Side-chain substitutions in a minibinder against a Nostocales DUF4168 protein

The target is a DUF4168 domain-containing protein from Nostocales, or possibly one domain of it: MFKQLLTGSCIFLFLLVGNLSVQAQPKPVSPSSSPQSQPPASNTPTNTQVSSEELQKFARTIKQLIGIEQNANQEMSQTITKSGLSQQRFMEIYKSQKTPSAQPTQAVSSQEKQQFEKAFTNLRQIQQQAETKMKQVLQTEGLQPERFNQIEAAVRQDPALQKKVREMIKG

The starting design is a 64-residue minibinder: QKKFNKFLFLFIMAYEAGDDEFEEEIEELAEEAEDEDDLNWNDEEFEIALKRSRLMITFLIKKN

Computed backbone of the complex, before any changes:
């Protein structure tokens, strides 16, 4: 369903750089390269260097996101319990809707369908409320979602950053 | 059983996104998560928390 639309912009940038290399001339390349020799990477959002301040924002964000998730999970679990369905039966019905070949152990009654649909509607409401809280955390910390993922990728690749983040979360 | 409760939110997000690969990744995370530590994260729990946070943020980006 999801298509890779509008991915051509990256290709366009590479073509522009290629056009400059057509100048096999002895001198003009150096002036054109020199004035634009300031690293474009220093201005691009793909910069993976992370300041101590950003790392603290990242650590505080993780702590808050996990807390919001845990609270949402507790509310969702309580919603399933109040539905009249056991957790096992709820999951059985859920899987049967997700995967056509996953048949439930017993046919789903009209009452169970009503219980499931009501509970599932409430689960989606809990999920949307938690998403709103997560967006608010990012806004409060001043950390865009795309930047969060860039920092996460840098931390995943660097054991020293991992150690720092763990210490910040514990503190 | 208790592990499933810790991942309900992620499962519902993956369902809304219609992304079977993310749901499979969440199931792998649920199988790996044995501990119920509240405040002390060892190396394994920290990596799981990073993955959970990445998934949540990625879903937020996709829903824009």

The site is helical. Binder helix 1 lies against target M76, F120 and L123, while helix 3 covers target L65, I66, M134 and F148. Around these nonpolar patches, the target presents charged residues such as E69, R124, E131 and R166. All structures and changes in binding here come from computation, not experiment. Each mutant is made from and compared with the template, the best design so far, and substitutions always refer to the binder.

1. What does E16I/S53I/T58S do to the starting design? In binder helix 1, E16 forms a salt bridge with target R124; in helix 3, S53 rests against target F148 and T58 hydrogen-bonds to target N149. The mutant comes out about level in silico, so the template stays. The new I53 reaches target I62, L65 and I66 as well as F148, but I16 trades the salt bridge for packing on target R124 and Q127, and S58 has no lasting partner. Added nonpolar contact may offset the lost polar bonds.

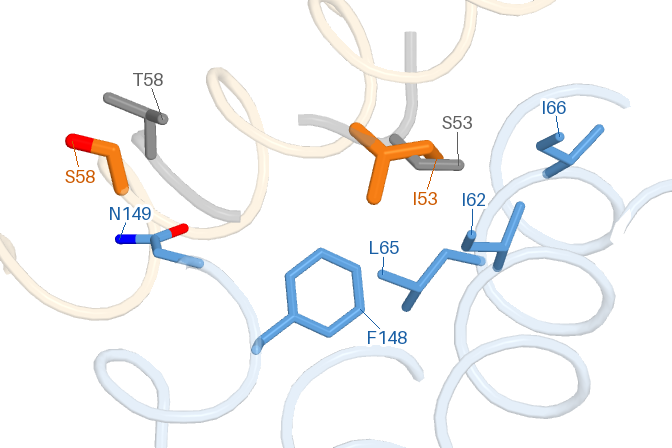
S53I and T58S beside target I62, L65, I66, F148 and N149, with old side chains in gray, new ones in orange and target residues in blue. Each close-up shows one of several predicted models, with close polar atoms joined by dashes; the text counts only contacts that most of the models share.

2. Binder W41 sits in a loop and touches target I62, I66 and I169, so what happens with W41D? Predicted binding hardly changes, and the template keeps W41. The small, charged aspartate makes no stable contact with the target. The contacts do not explain why losing the ring costs so little.

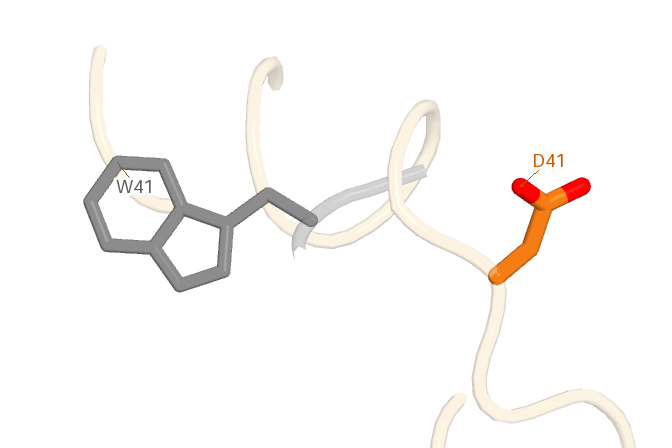
W41D, with the old binder superimposed on the new pose and no target residue near enough to draw.

3. How does A17L/L60M/K63R fare? Binder A17, in helix 1, has no regular target partner; in helix 3, L60 lies against target E131 and K135, and K63 packs and pairs with E131. This mutant outperforms the template in silico and replaces it. M60 now meets target M134, K135 and L138, R63 keeps the salt bridge, and L17 stays out of contact. Flexible methionine may fit this nonpolar patch better than branched leucine, though none of the substitutions is isolated here.

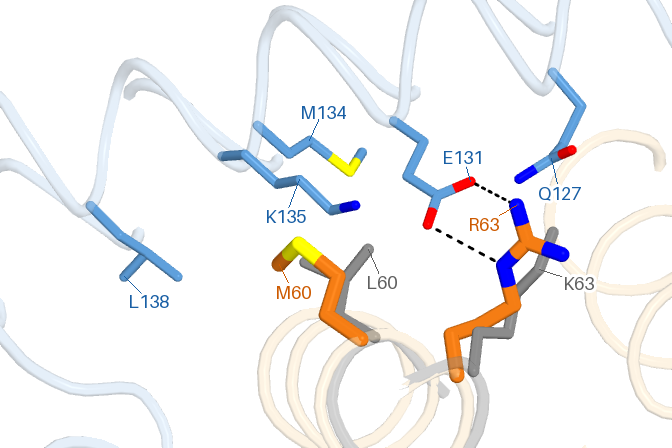
L60M and K63R with target Q127, E131, M134, K135 and L138.

4. What if R63K restores lysine at the salt bridge to target E131? The two designs roughly tie in silico, and R63 stays. Lysine forms the same bridge and also packs against the glutamate. Since either base serves, the preceding gain probably comes from L60M, A17L or both.

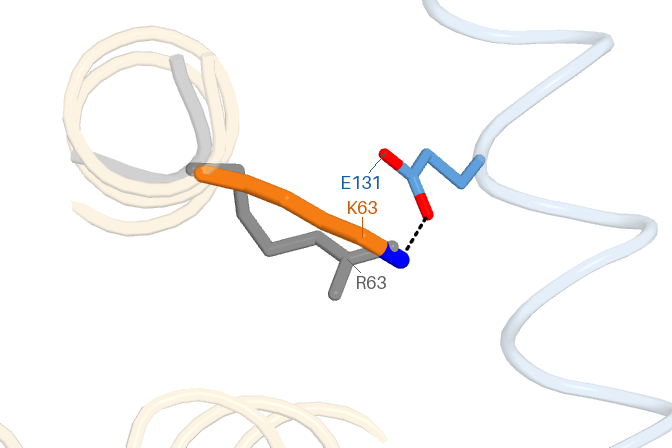
R63K next to target E131.

5. Early in helix 3, binder D43 forms a salt bridge with target R166; what comes of lengthening it with D43E? In silico, the mutant outperforms the template, and E43 is carried forward. The bridge persists, while binder W41 gains contact with target I66 and K170, and binder F46 with target V155. The extra methylene plausibly lets the charges pair while the neighbouring rings settle against the target.

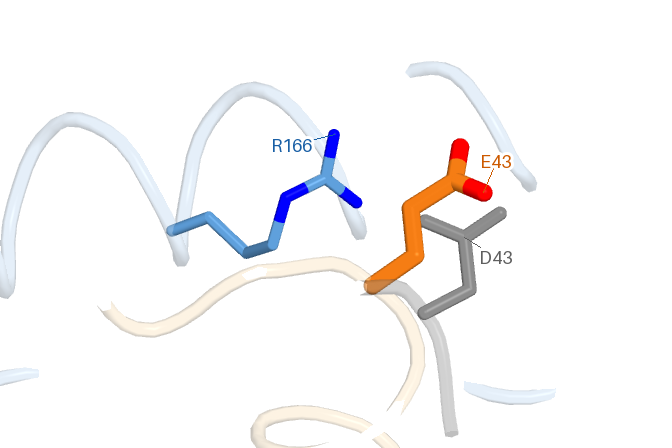
D43E next to target R166.

6. Binder M56, in helix 3, lies among target L65, E69 and M134, so how does M56Y compare? It underperforms in silico and is set aside. Tyrosine keeps those neighbours, reaches target I66 and hydrogen-bonds to E69. However, binder I57 loses target L65 and N149, and binder T58 loses its bond to N149. The rigid ring seems to gain its own contacts at the expense of the residues beside it.

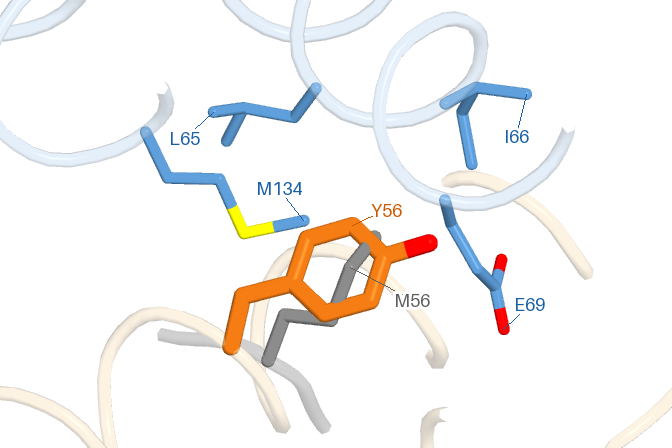
M56Y among target L65, I66, E69 and M134.

7. What follows from N5M, which replaces a helix 1 asparagine hydrogen-bonded to target Q87? The mutant outperforms in silico and becomes the template. M5 packs against target S77, I80 and Q87; binder L8 shifts from S77 and I80 to target L123, and binder F4 picks up target Y94. A long nonpolar side chain apparently offers more here than a hydrogen bond that must compete with water.

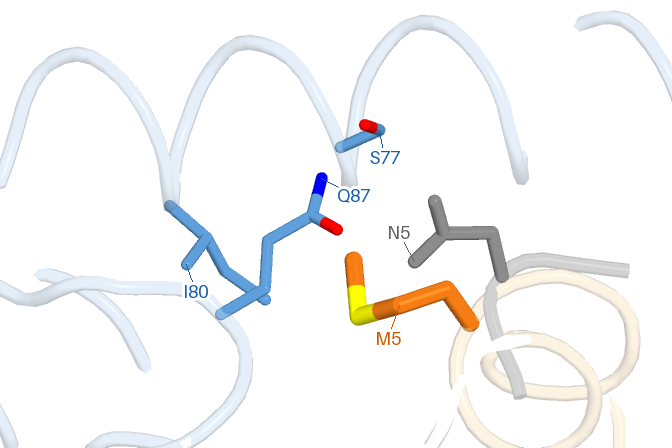
N5M with target S77, I80 and Q87.

8. Where does K6R/F11Y/I57V/F59Y land? In helix 1, K6 has a backbone hydrogen bond with target N73, and F11 grazes target Y94. In helix 3, I57 contacts target L65, L138, P145 and F148, and F59 lies on target Q127 and E131. The combination outperforms the template in silico, and all four substitutions are kept. Y59 hydrogen-bonds to Q127 and E131, the smaller V57 touches target P145, F148 and N149, and R6 and Y11 behave like their predecessors. Binder D37 gains contact with target Q70, while binder R63 loses its salt bridge. The Y59 hydroxyl is a plausible contributor, but the credit belongs to the set.

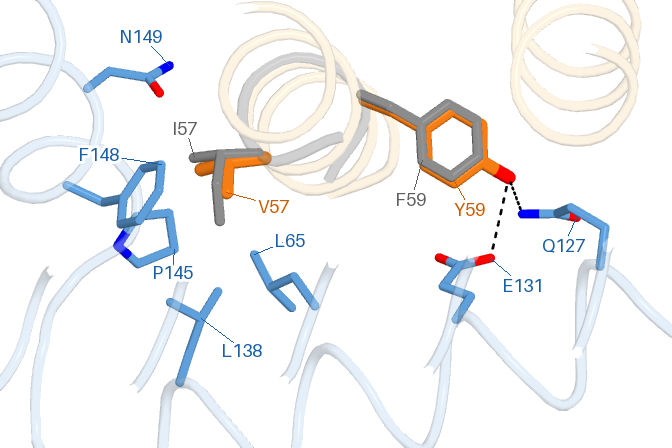
I57V and F59Y with target L65, Q127, E131, L138, P145, F148 and N149.

9. With binder R63 now only brushing target E131, what does R63H do? It performs much like the template in silico and is not adopted. Histidine hydrogen-bonds to E131, and binder R54 gains a salt bridge with target E152. Such polar bonds may do little more than replace bonds to water.

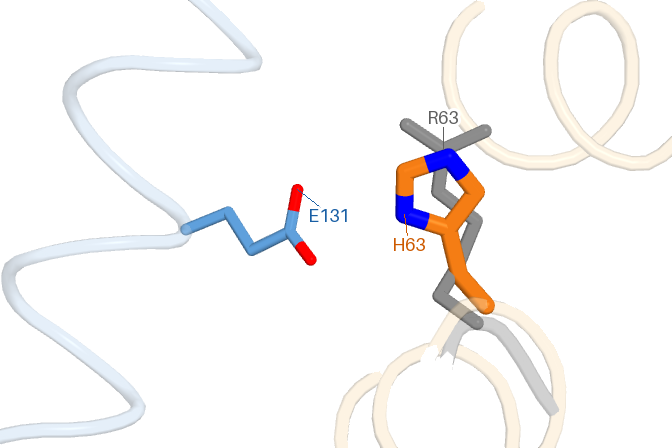
R63H next to target E131.

10. What should we expect of Q1S/W41D/E43D? At the binder's N terminus, Q1 hydrogen-bonds to target Q87 and touches Q88 and M91. Binder W41 by now contacts target I62, K63, I66, I169 and K170 and has a backbone hydrogen bond with R166, the salt-bridge partner of binder E43. The mutant underperforms in silico, leaving the template in place. S1 loses Q87, D41 disengages, and D43 keeps the bridge without the packing; binder D37 also lets go of target Q70. Undoing the helpful D43E is a likely cost, and W41 may matter more than it did in the starting design.

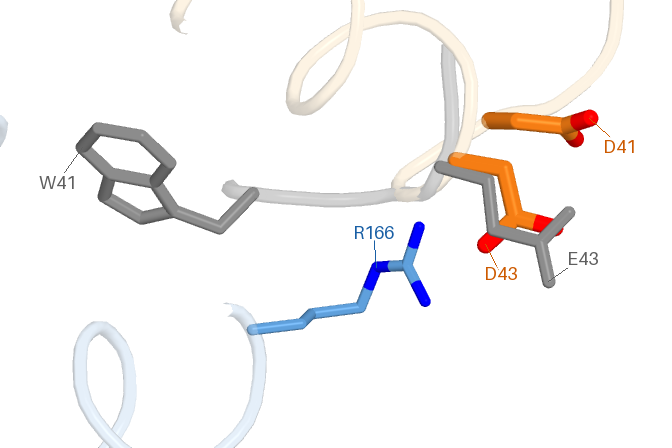
W41D and E43D near target R166, with the old binder superimposed on the new pose.

11. And what of I12V/E16V/W41D/N42S? In helix 1, I12 sits among target M76, F120, L123, R124 and Q127, and E16 pairs with R124. In the loop, W41 holds the contacts just described, and N42 skims target R166. This combination underperforms the template in silico and is dropped. V12 retains its partners, but V16 cannot form the salt bridge, D41 leaves the target, and S42 makes only glancing contact. Binder D37 again loses target Q70. That recurrence suggests a weakened loop, although the helix 1 substitutions could also contribute.

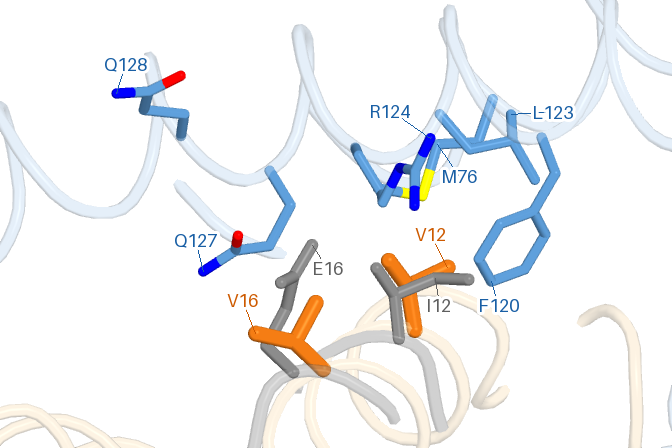
I12V and E16V with target M76, F120, L123, R124, Q127 and Q128.

12. Binder E47, in helix 3, scarcely reaches target Q162; how does E47H do? The computed result is a near tie, so E47 remains. Histidine hydrogen-bonds to Q162, but binder E43 loses its bridge to target R166, and binder F46 loses target V155. The gains and losses may cancel.

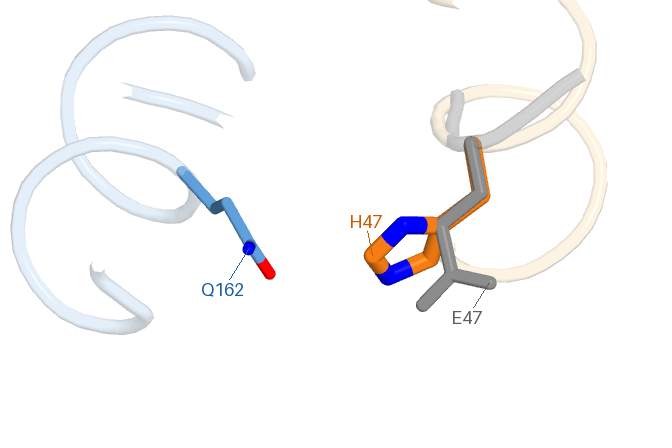
E47H next to target Q162.

13. What happens when R54E reverses a charge in helix 3, where the arginine lies against target E152 and near the positive target R156? The mutant roughly matches the template in silico and is not kept. E54 still touches E152, and binder K51 now comes close to R156. With both an acid and a base nearby, either charge at position 54 probably meets a mixture of attraction and repulsion.

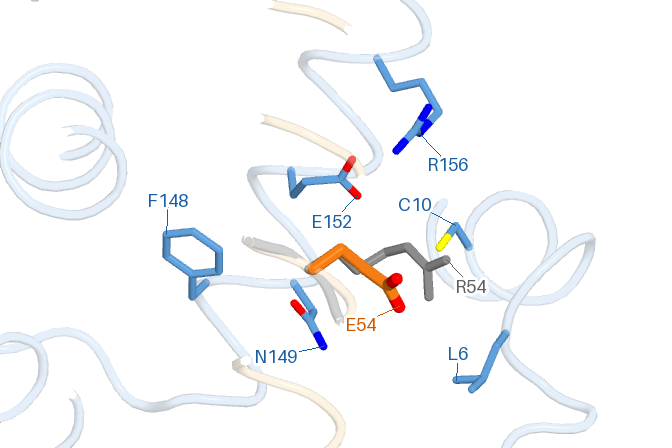
R54E with target residues including F148, N149, E152 and R156.

14. How does E47L fare, putting a nonpolar side chain where the binder's glutamate grazes target Q162? Again there is little difference in silico, and the template stands. Leucine also only brushes Q162. Since glutamate, histidine and leucine perform alike, this position appears to be peripheral.

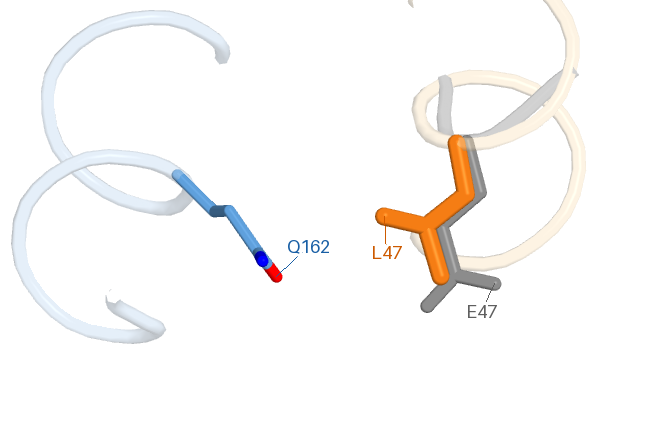
E47L next to target Q162.

15. What does Q1S do alone, given that the glutamine bonds to target Q87 and rests on Q88 and M91? It runs about even in silico, and Q1 is retained. Serine keeps Q88 and M91 but gives up Q87. That bond looks dispensable, which points to W41D, E43D or both as the cost in mutant 10.

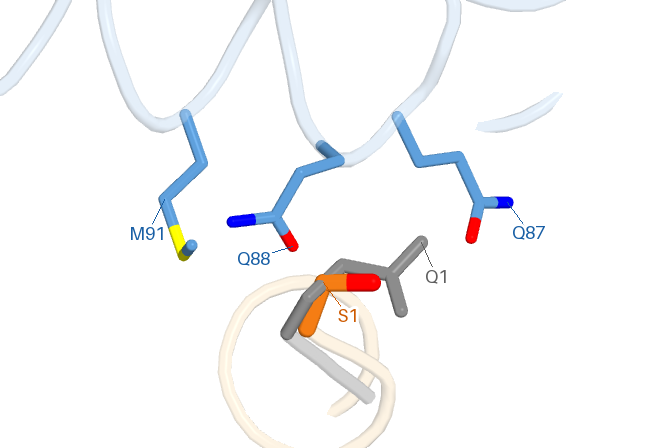
Q1S with target Q87, Q88 and M91.

16. What is the effect of Y11I/R52Y/Y59R? Binder Y11 lightly touches target Y94; in helix 3, R52 lies on target I66 and pairs with E69, and Y59 hydrogen-bonds to target Q127 and E131. The mutant underperforms in silico by a wide margin and is discarded. I11 packs against Y94, Y52 replaces the salt bridge with a hydrogen bond and leaves I66, and R59 finds no stable partner. Binder R6 and F9 also lose their backbone hydrogen bonds with target N73. Both helices seem to be disturbed, though no single substitution can be blamed.

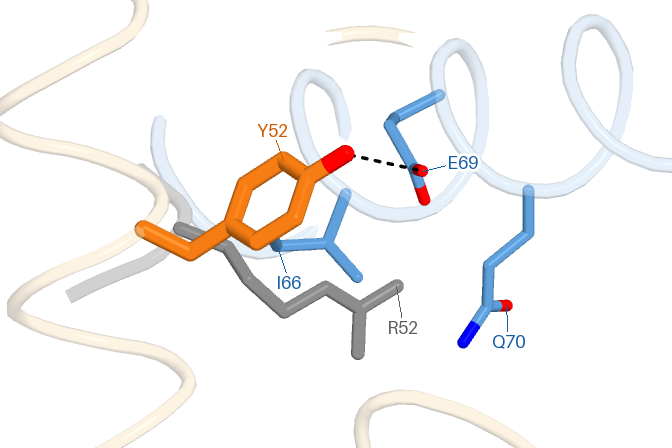
R52Y with target I66, E69 and Q70.

The best design overall is mutant 8, which carries N5M/K6R/F11Y/A17L/D43E/I57V/F59Y/L60M/K63R and far outperforms the starting design in silico, with a confidently modelled interface: QKKFMRFLFLYIMAYELGDDEFEEEIEELAEEAEDEDDLNWNEEEFEIALKRSRLMVTYMIKRN

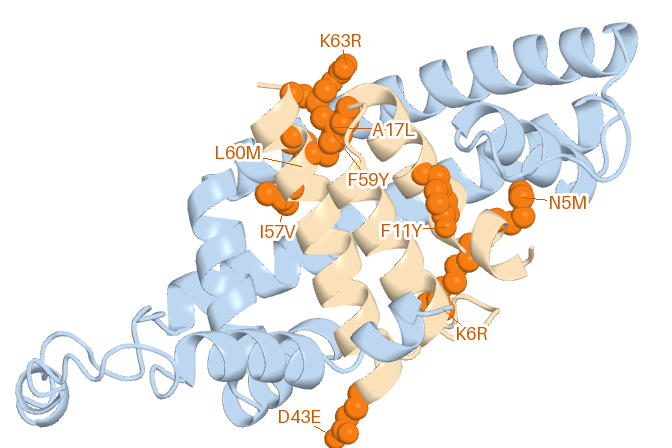
The whole final complex, with the target in pale blue, the binder in pale orange and side chains that differ from the start as orange spheres.

So what does this target want from a binder? The predictions favor broad nonpolar contact from two helices. In helix 1, binder F4, L8, F9 and I12 cover the surface around target M76, M91, F120 and L123. In helix 3, binder F46 lies by target V165 and I169, while binder M56, V57 and M60 cover target L65, M134, L138 and F148. The clearest preferences, each tested alone, are methionine over asparagine at binder position 5, glutamate over aspartate at 43, and methionine over the bulkier tyrosine at 56.

With less certainty, because the evidence comes from combinations, the predictions favor a flexible nonpolar side chain at binder position 60, tyrosine at 59 facing target Q127 and E131, and arginine at 52 facing target E69. Binder W41 also seems worth keeping in the improved design, although the starting design tolerates its loss. The substitutions tried at binder positions 1, 47, 54 and 63 make little difference on their own. The models argue against crowding position 56, stripping the loop of its contacts, and replacing Y11, R52 and Y59 together, and they show that an added hydrogen bond need not improve predicted binding.